# Side-chain swaps in a minibinder against a DUF1805 domain-containing protein

Target, a DUF1805 domain-containing protein: MAQVEVEINGKKEQGFEIPLPTAPLVGVYSSNGFVMCGYLNLSAAEKLGVSAAMVKGVKTVDDLLKASIQGMTKKAEEKGVKIGMTGKEALSLLS

Starting minibinder: SEEEAEELVEQLQEVMASMSDEDREKYEYYYGNPDSDDEAYEKFMDSDPLNEEFQSLIFELIAVL

Co-folded model of the target and the binder:
């Protein structure tokens, strides 16, 4: 597992890149939520009541930060996460 | 702990490696493709028993990071 430190609005958050036989598992997390690649099952996250959002087609943390949000849980939506914003914008709302 | 996270990462990698090539191609198509059909993606996510184990490991990993 590679851990990557990212700066979101002056805060240091942690990202991870986990190699898999297919596309890697990529995410960035904070104390109030996370953004993750398409391996995340949003229905499962919703049942757990987490603040989460998903992007597809990413291979690195940098890709995730630039990618467009394609889904989020209700709790993430309540914090202002919207379809079409960047992963970086979503993470700043979740931090 | 970092040790707990490393163990969960190994388990995630083993779950994905145990899949058939066909199932891994479906994962890559739905998860790695921004243009994939959202309805088909959700149906695939809900129907795969290995996906439930995979999701559980993902949530356990996030909980220990």
């Amino acid at each position: 597992m590679a851990q990557v430190e990212v700066e979101i609005n002056g805060k240091k958050e942690q990202g991870f890149e986990i190699p898999l036989p297919t596309a890697p598992l990529v995410g960035v997390y904070s104390s109030n939520g996370f953004v993750m690649c398409g391996y995340l099952n949003l229905s499962a996250a919703e049942k757990l009541g987490v603040s989460a959002a998903m992007v597809k087609g990413v291979k690195t943390v940098d890709d995730l930060l630039k990618a467009s949000i394609q889904g989020m849980t209700k709790k993430a939506e309540e914090k202002g996460v919207k379809i079409g914003m960047t992963g970086k914008e979503a993470l700043s709302l979740l931090s | 702990s970092e040790e707990e996270a490393e163990e969960l990462v190994e388990q995630l990698q083993e779950v994905m490696a145990s899949m058939s090539d066909e199932d891994r191609e479906k994962y890559e198509y739905y998860y790695g493709n921004p243009d994939s059909d959202d309805e088909a993606y959700e149906k695939f996510m809900d129907s795969d028993p290995l996906n439930e184990e995979f999701q559980s490991l993902i949530f356990e990993l996030i909980a220990v990071l």

All structures and outcomes described here were predicted by computation, and none was measured experimentally.

## Variant 1: R24Q, Y30M, Y31H, L61F

In binder helix 2, R24 rested on target T22, Y30 grazed target K56, and Y31 lay against target G38 and Y39 while bonding backbone to backbone with G57. Binder L61, in helix 4, brushed target I18.

Predicted binding improved, and this variant became the current lead. H31 kept the tyrosine's contacts and added target A23 and C37, while F61 covered target M1, F16 and I18. The compact imidazole may have fitted the target loops better, although no swap was isolated here.

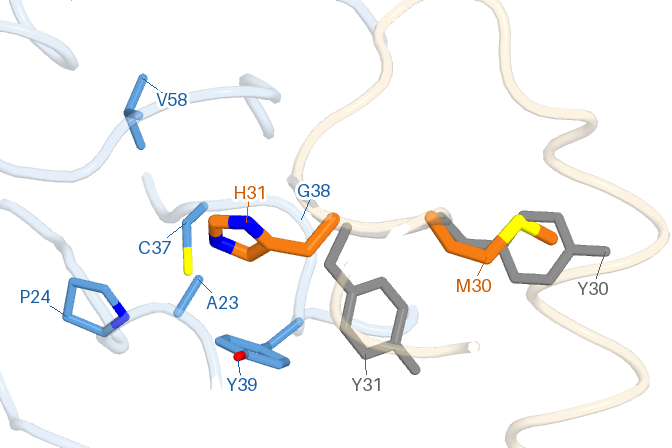
Y31H and Y30M, with old side chains in gray, new ones in orange, and target residues including A23, C37, G38 and Y39 in blue. Only one of the repeated predictions is pictured each time, with dashes for its possible hydrogen bonds; some don't hold up in repeat predictions, and the text doesn't count them.

## Variant 2: Y27F, S36A, D38E, D46A

Binder Y27 leaned on target Y39. Binder loop residues S36 and D38 held target K56 by a hydrogen bond and a salt bridge, respectively, and D46 in helix 3 hydrogen-bonded to target N41.

Predicted binding was essentially unchanged, so the current lead stayed. F27 still met target Y39, but all three polar links disappeared, suggesting that they contributed little net stability.

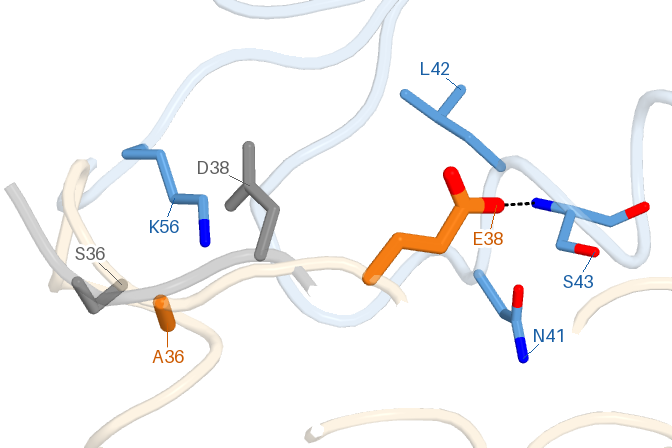
D38E and S36A near target L42, S43 and K56.

## Variant 3: E42S

E42, in binder helix 3, formed a hydrogen bond with target S43. The swap left predicted binding about the same and was not kept. Serine bonded to the same partner, so glutamate's length and charge appeared dispensable.

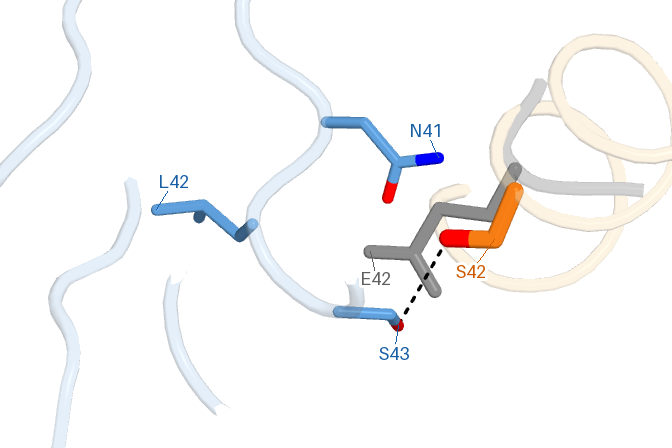
E42S beside target N41, L42 and S43.

## Variant 4: E2M, G32D

E2, early in binder helix 1, had no lasting target contact, and G32 in helix 2 only skimmed target G57.

The modelled interface improved, and both swaps were carried forward. M2 settled against target Q3, whereas D32 made only glancing contact with target K56 and G57. The added methionine packing was a plausible cause, but replacing a flexible glycine could also have steadied the binder.

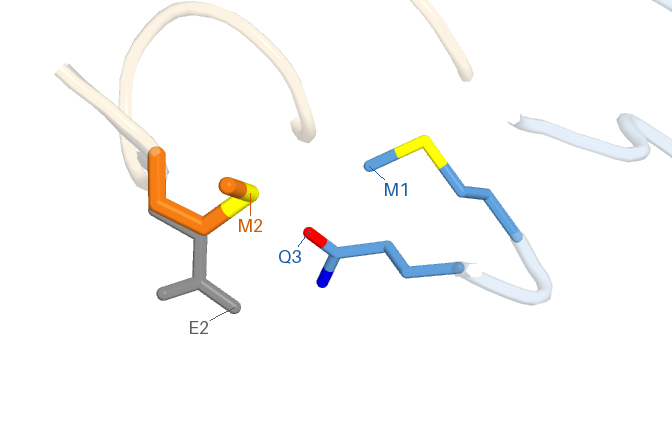
E2M with target M1 and Q3.

## Variant 5: F61L

This reversion removed the binder ring that spanned target M1, F16 and I18. No appreciable change in predicted binding followed, and the current lead retained F61. Leucine only just reached target I18, implying that the ring's broader contact mattered little in this background.

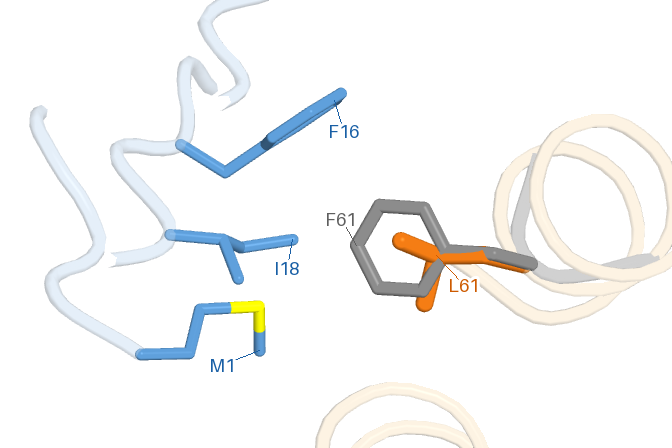
F61L opposite target M1, F16 and I18.

## Variant 6: Q55T

Q55, in binder helix 4, sat against target N41 and hydrogen-bonded to the target backbone at Y39 and N41.

This single swap improved predicted binding and entered the current lead. T55 stayed against target N41 but made neither hydrogen bond. A shorter, less flexible side chain may have been easier to accommodate, and glutamine's bonds may not have repaid the cost of stripping water from its amide.

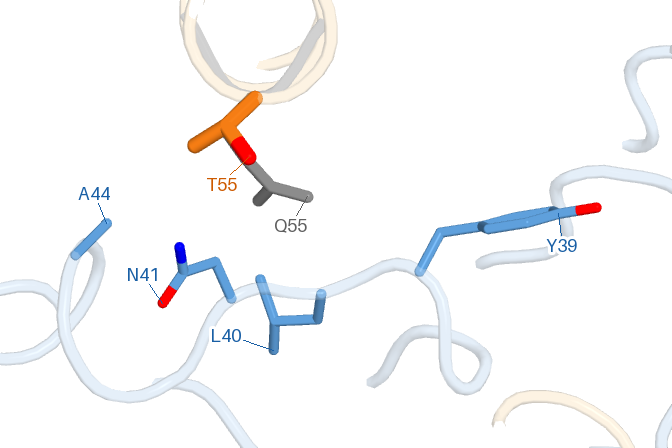
Q55T alongside target Y39, L40, N41 and A44.

## Variant 7: Q13M, E42Q, F59W, L65Y

Binder Q13, in helix 1, hydrogen-bonded to the backbone of target P19, and binder E42 touched target S43. F59 in helix 4 nestled among target L40, A44, A45 and L48, while the binder's terminal L65 met target F16 and Y29.

Predicted binding was reduced, and the swaps were dropped. W59 added target F34 and Y65 added target M1, Q3 and G15, but M13 lost the backbone bond. Binder I58 and I62 also parted from target Y39 and F16, respectively. The missing bond or crowding by the larger rings could have been responsible.

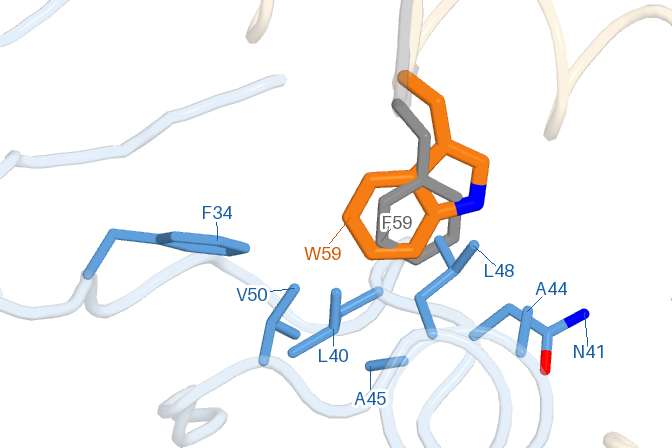
F59W among target F34, L40, A44, A45 and L48.

## Variant 8: L12V, D46Y, F54I

L12, in binder helix 1, lightly touched target I18, L20 and L25. Binder D46 hydrogen-bonded to target N41, and F54 in helix 4 lay across target L20 and Y39.

The modelled interface deteriorated sharply, leaving the current lead in place. I54 had no stable target contact, V12 grazed only target L20, and Y46 met target N41 without the bond. Shrinking two hydrophobic side chains around target L20 probably loosened the packing, though the swaps could not be ranked individually.

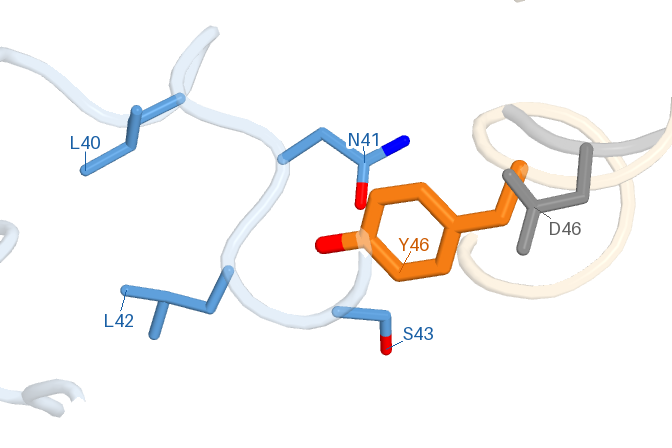
D46Y next to target L40, N41, L42 and S43.

## Variant 9: E10K

Binder E10, in helix 1, had no persistent partner on the target. Reversing its charge made no real difference to predicted binding, and the swap was set aside. Lysine likewise found no partner, as expected for a position outside the interface.

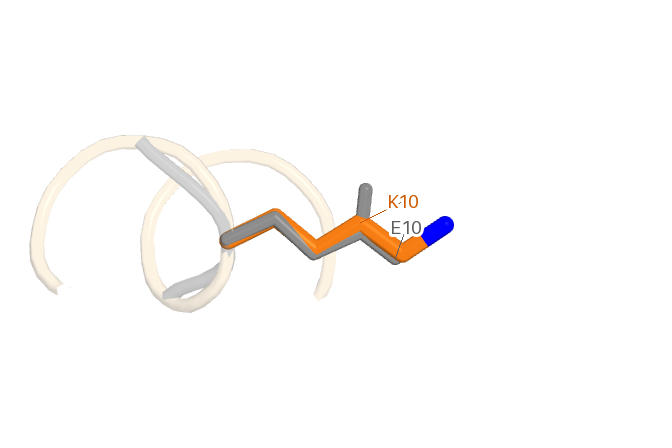
E10K, with no target residue near enough to be drawn.

## Variant 10: M16L

M16, in binder helix 1, rested against target P21 and T22. Leucine reduced predicted binding, so methionine stayed. L16 kept both contacts and added target L20, yet binder F54 lost target L20, binder I58 lost target L25, and binder E28 lost its bond to the target A23 backbone. The branched side chain may have displaced neighbours that flexible methionine accommodated.

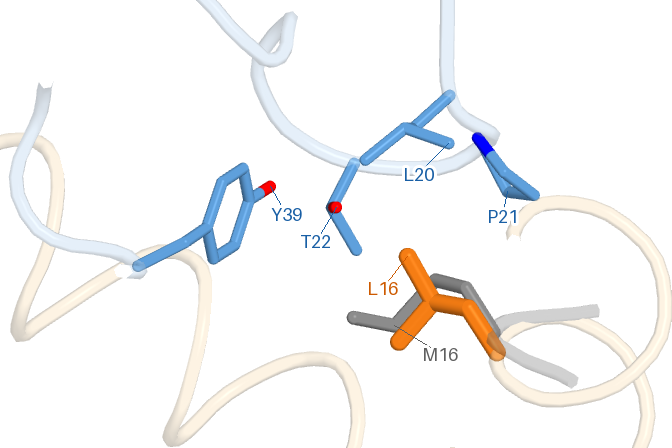
M16L with target L20, P21, T22 and Y39.

## Variant 11: Q24R, H31Y, D32G, F61L

These swaps restored four starting residues. Binder H31 contacted target A23, C37, G38 and Y39 and bonded to the target backbone at P24 and G57. Binder Q24 touched target T22, D32 brushed target A23 and G57, and F61 covered target M1, F16 and I18.

Predicted binding was greatly reduced, and the reversions were discarded. Y31 gave up target A23, C37 and the P24 bond, while L61 made only faint contact. Because F61L alone had been neutral, losing histidine was a likely cause, though the other reversions may have contributed.

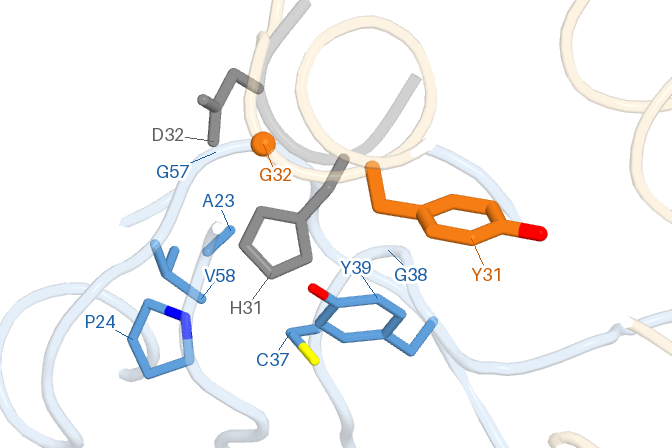
H31Y and D32G near target A23, P24, C37, G38, Y39 and G57.

## Variant 12: P34E, E39D, T55I

In the binder loop between helices 2 and 3, P34 skimmed target K56 and Q70, and E39 had no regular contact. Binder T55 sat against target N41.

The modelled interface improved, making this the current lead. E34 only grazed target Q70, I55 only grazed target N41, and D39 remained unengaged, so their own contacts did not explain the gain. The effect may have been indirect: binder M16 exchanged target T22 for L20 and Y39, and binder Y27 gained a hydrogen bond to the target Y39 backbone.

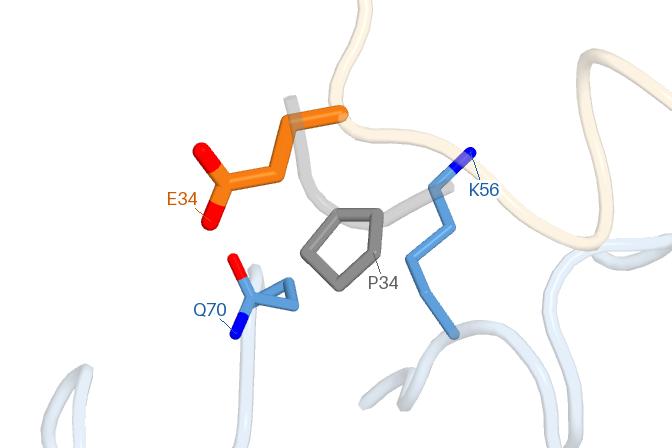
P34E beside target K56 and Q70.

## Variant 13: L12I, N33S, N51F, E60Q

Binder L12 brushed target I18, L20 and L25, and the backbone of loop residue N33 bonded to target K56. N51 and E60, in binder helix 4, lacked consistent contacts.

A large reduction in predicted binding followed, and none of the swaps was retained. I12 pressed on target L25, S33 preserved the bond, F51 skimmed target Y39 and N41, and Q60 stayed free. Binder Y27 lost its hold on target Y39, suggesting a disturbance beyond the swapped sites.

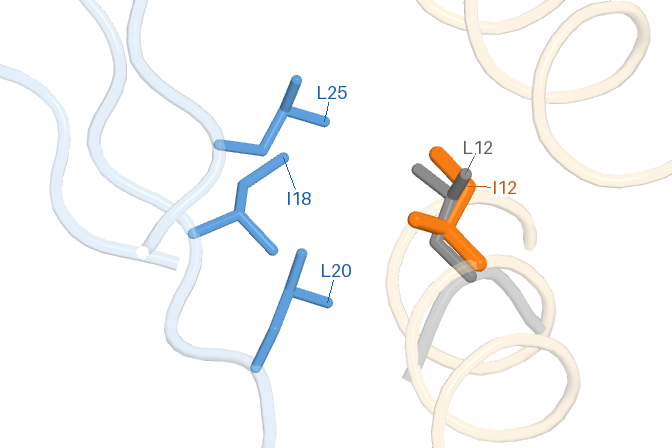
L12I facing target I18, L20 and L25.

## Variant 14: L12I

Here binder L12, with its light contacts to target I18, L20 and L25, was swapped alone.

The modelled interface deteriorated severely, and leucine was kept. I12 again pressed on target L25, while binder M16 lost target Y39, and binder Y27 and Y41 lost their bonds to the target backbone at Y39 and G38. This swap could therefore account for the preceding result. Valine had also accompanied a large loss, so branching at the β-carbon probably suited this helical site poorly.

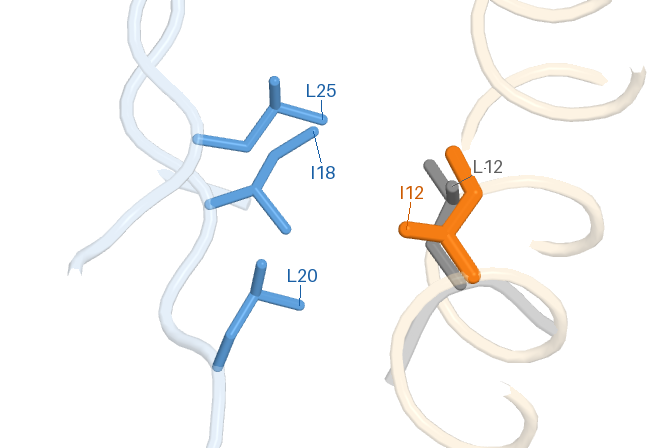
L12I with target I18, L20 and L25.

## Variant 15: V9A, Q24R, H31A, D32N

V9 in binder helix 1 met target M1 and I18, Q24 met target T22, and D32 grazed target K56 and G57. Binder H31 lay among target A23, C37, G38, Y39 and G57, bonding to the backbone at G57 and V58.

Predicted binding was strongly reduced, and the current lead stood. A31 retained only target G38 and Y39, without hydrogen bonds, whereas the other new residues kept or added packing. Removing the imidazole was thus the likeliest cause, although it was not tested alone.

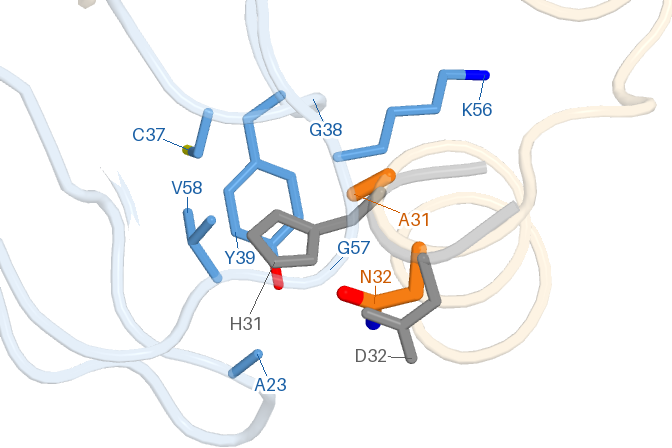
H31A and D32N amid target A23, C37, G38, Y39, G57 and V58.

## Variant 16: Y27F, E42S, D48N

Binder Y27 lay against target Y39 and hydrogen-bonded to its backbone. Binder E42 and loop residue D48 had no lasting contacts.

The modelled interface deteriorated, so the variant was not adopted. F27 kept the packing without the bond, binder Y41 lost its bonds to target G38 and K56, and the other new residues stayed unengaged. The missing hydroxyl probably mattered; when Y27F was tolerated in variant 2, the lead had lacked this tyrosine bond.

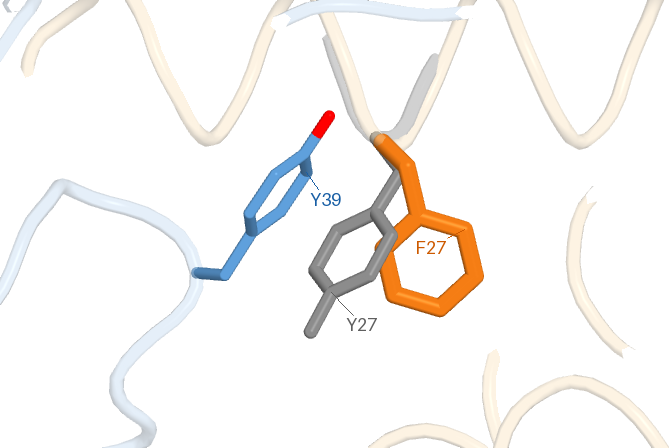
Y27F against target Y39.

## Variant 17: M2K, Y27F, M45V

Binder M2 rested on target Q3, Y27 held target Y39 by packing and a hydrogen bond, and M45 in helix 3 brushed target N41.

Together the swaps reduced predicted binding and were rejected. K2 left target Q3, F27 again lacked the bond, and V45 remained marginal. Binder Y41 lost the same bonds as in variant 16, pointing toward the shared Y27F swap, although M2K may have added to the loss.

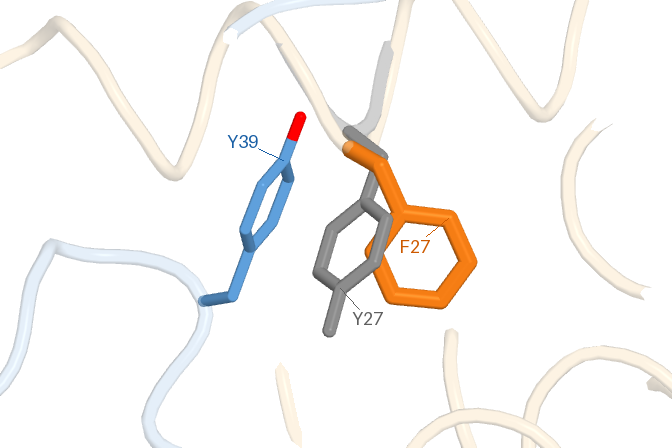
Y27F next to target Y39.

## Variant 18: M16I, Y27R, H31N, F61L

Binder M16, Y27 and H31 converged on target Y39, with M16 also meeting target L20 and P21, and H31 reaching target A23, C37, G38, G57 and V58. Binder F61 spanned target M1, F16 and I18.

The modelled interface deteriorated markedly, and the current lead was retained. The binder shifted on the target. R27 and N31 each bonded to the target backbone at G38 and Y39, but I16 kept only target L20, L61 kept only target M1, and N31 lost target A23 and C37. The new polar bonds apparently could not offset the lost packing.

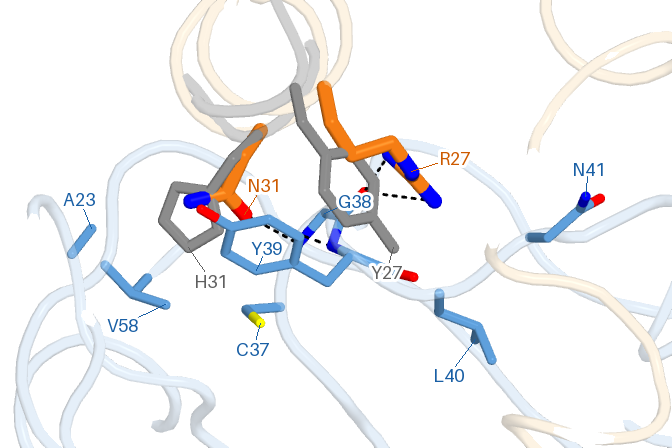
H31N and Y27R near target A23, C37, G38 and Y39.

## Resulting design

Variant 12 was the best overall, with predicted binding greatly improved over the start and a confidently modelled interface. It carried E2M, R24Q, Y30M, Y31H, G32D, P34E, E39D, Q55I and L61F.

Final sequence: SMEEAEELVEQLQEVMASMSDEDQEKYEYMHDNEDSDDDAYEKFMDSDPLNEEFISLIFEFIAVL

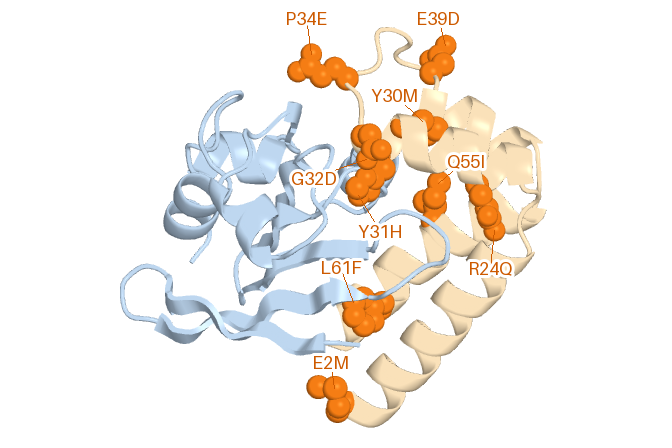
The final complex, with the target in pale blue, the binder in pale orange and side chains that differ from the start as orange spheres.

## What the predictions favored

The predictions favored a binder that surrounded target G38 and Y39 with both packing and hydrogen bonds to their backbone. Binder H31, Y27 and Y41 supplied these. Every variant that replaced the histidine fared much worse, though always alongside other swaps, and tyrosine appeared preferable to phenylalanine at position 27 once its bond had formed.

Around target I18, L20 and L25, single swaps favored leucine over isoleucine at binder position 12 and methionine over leucine at 16. Beside target N41, threonine outperformed glutamine at binder position 55, and isoleucine was also accommodated. Combined swaps gave weaker support to binder M2, Q13, F54 and F59. Binder V9, I58, F61, I62 and L65 completed the hydrophobic face, although leucine could replace F61 when swapped alone.

The modelled results argued against β-branching at binder position 12, branched replacements for M16, and trading central packing for extra polar bonds. Peripheral changes at binder positions 10, 36, 38 and 42 could be made with little predicted effect, whereas a new contact often brought no benefit when neighbouring ones were lost.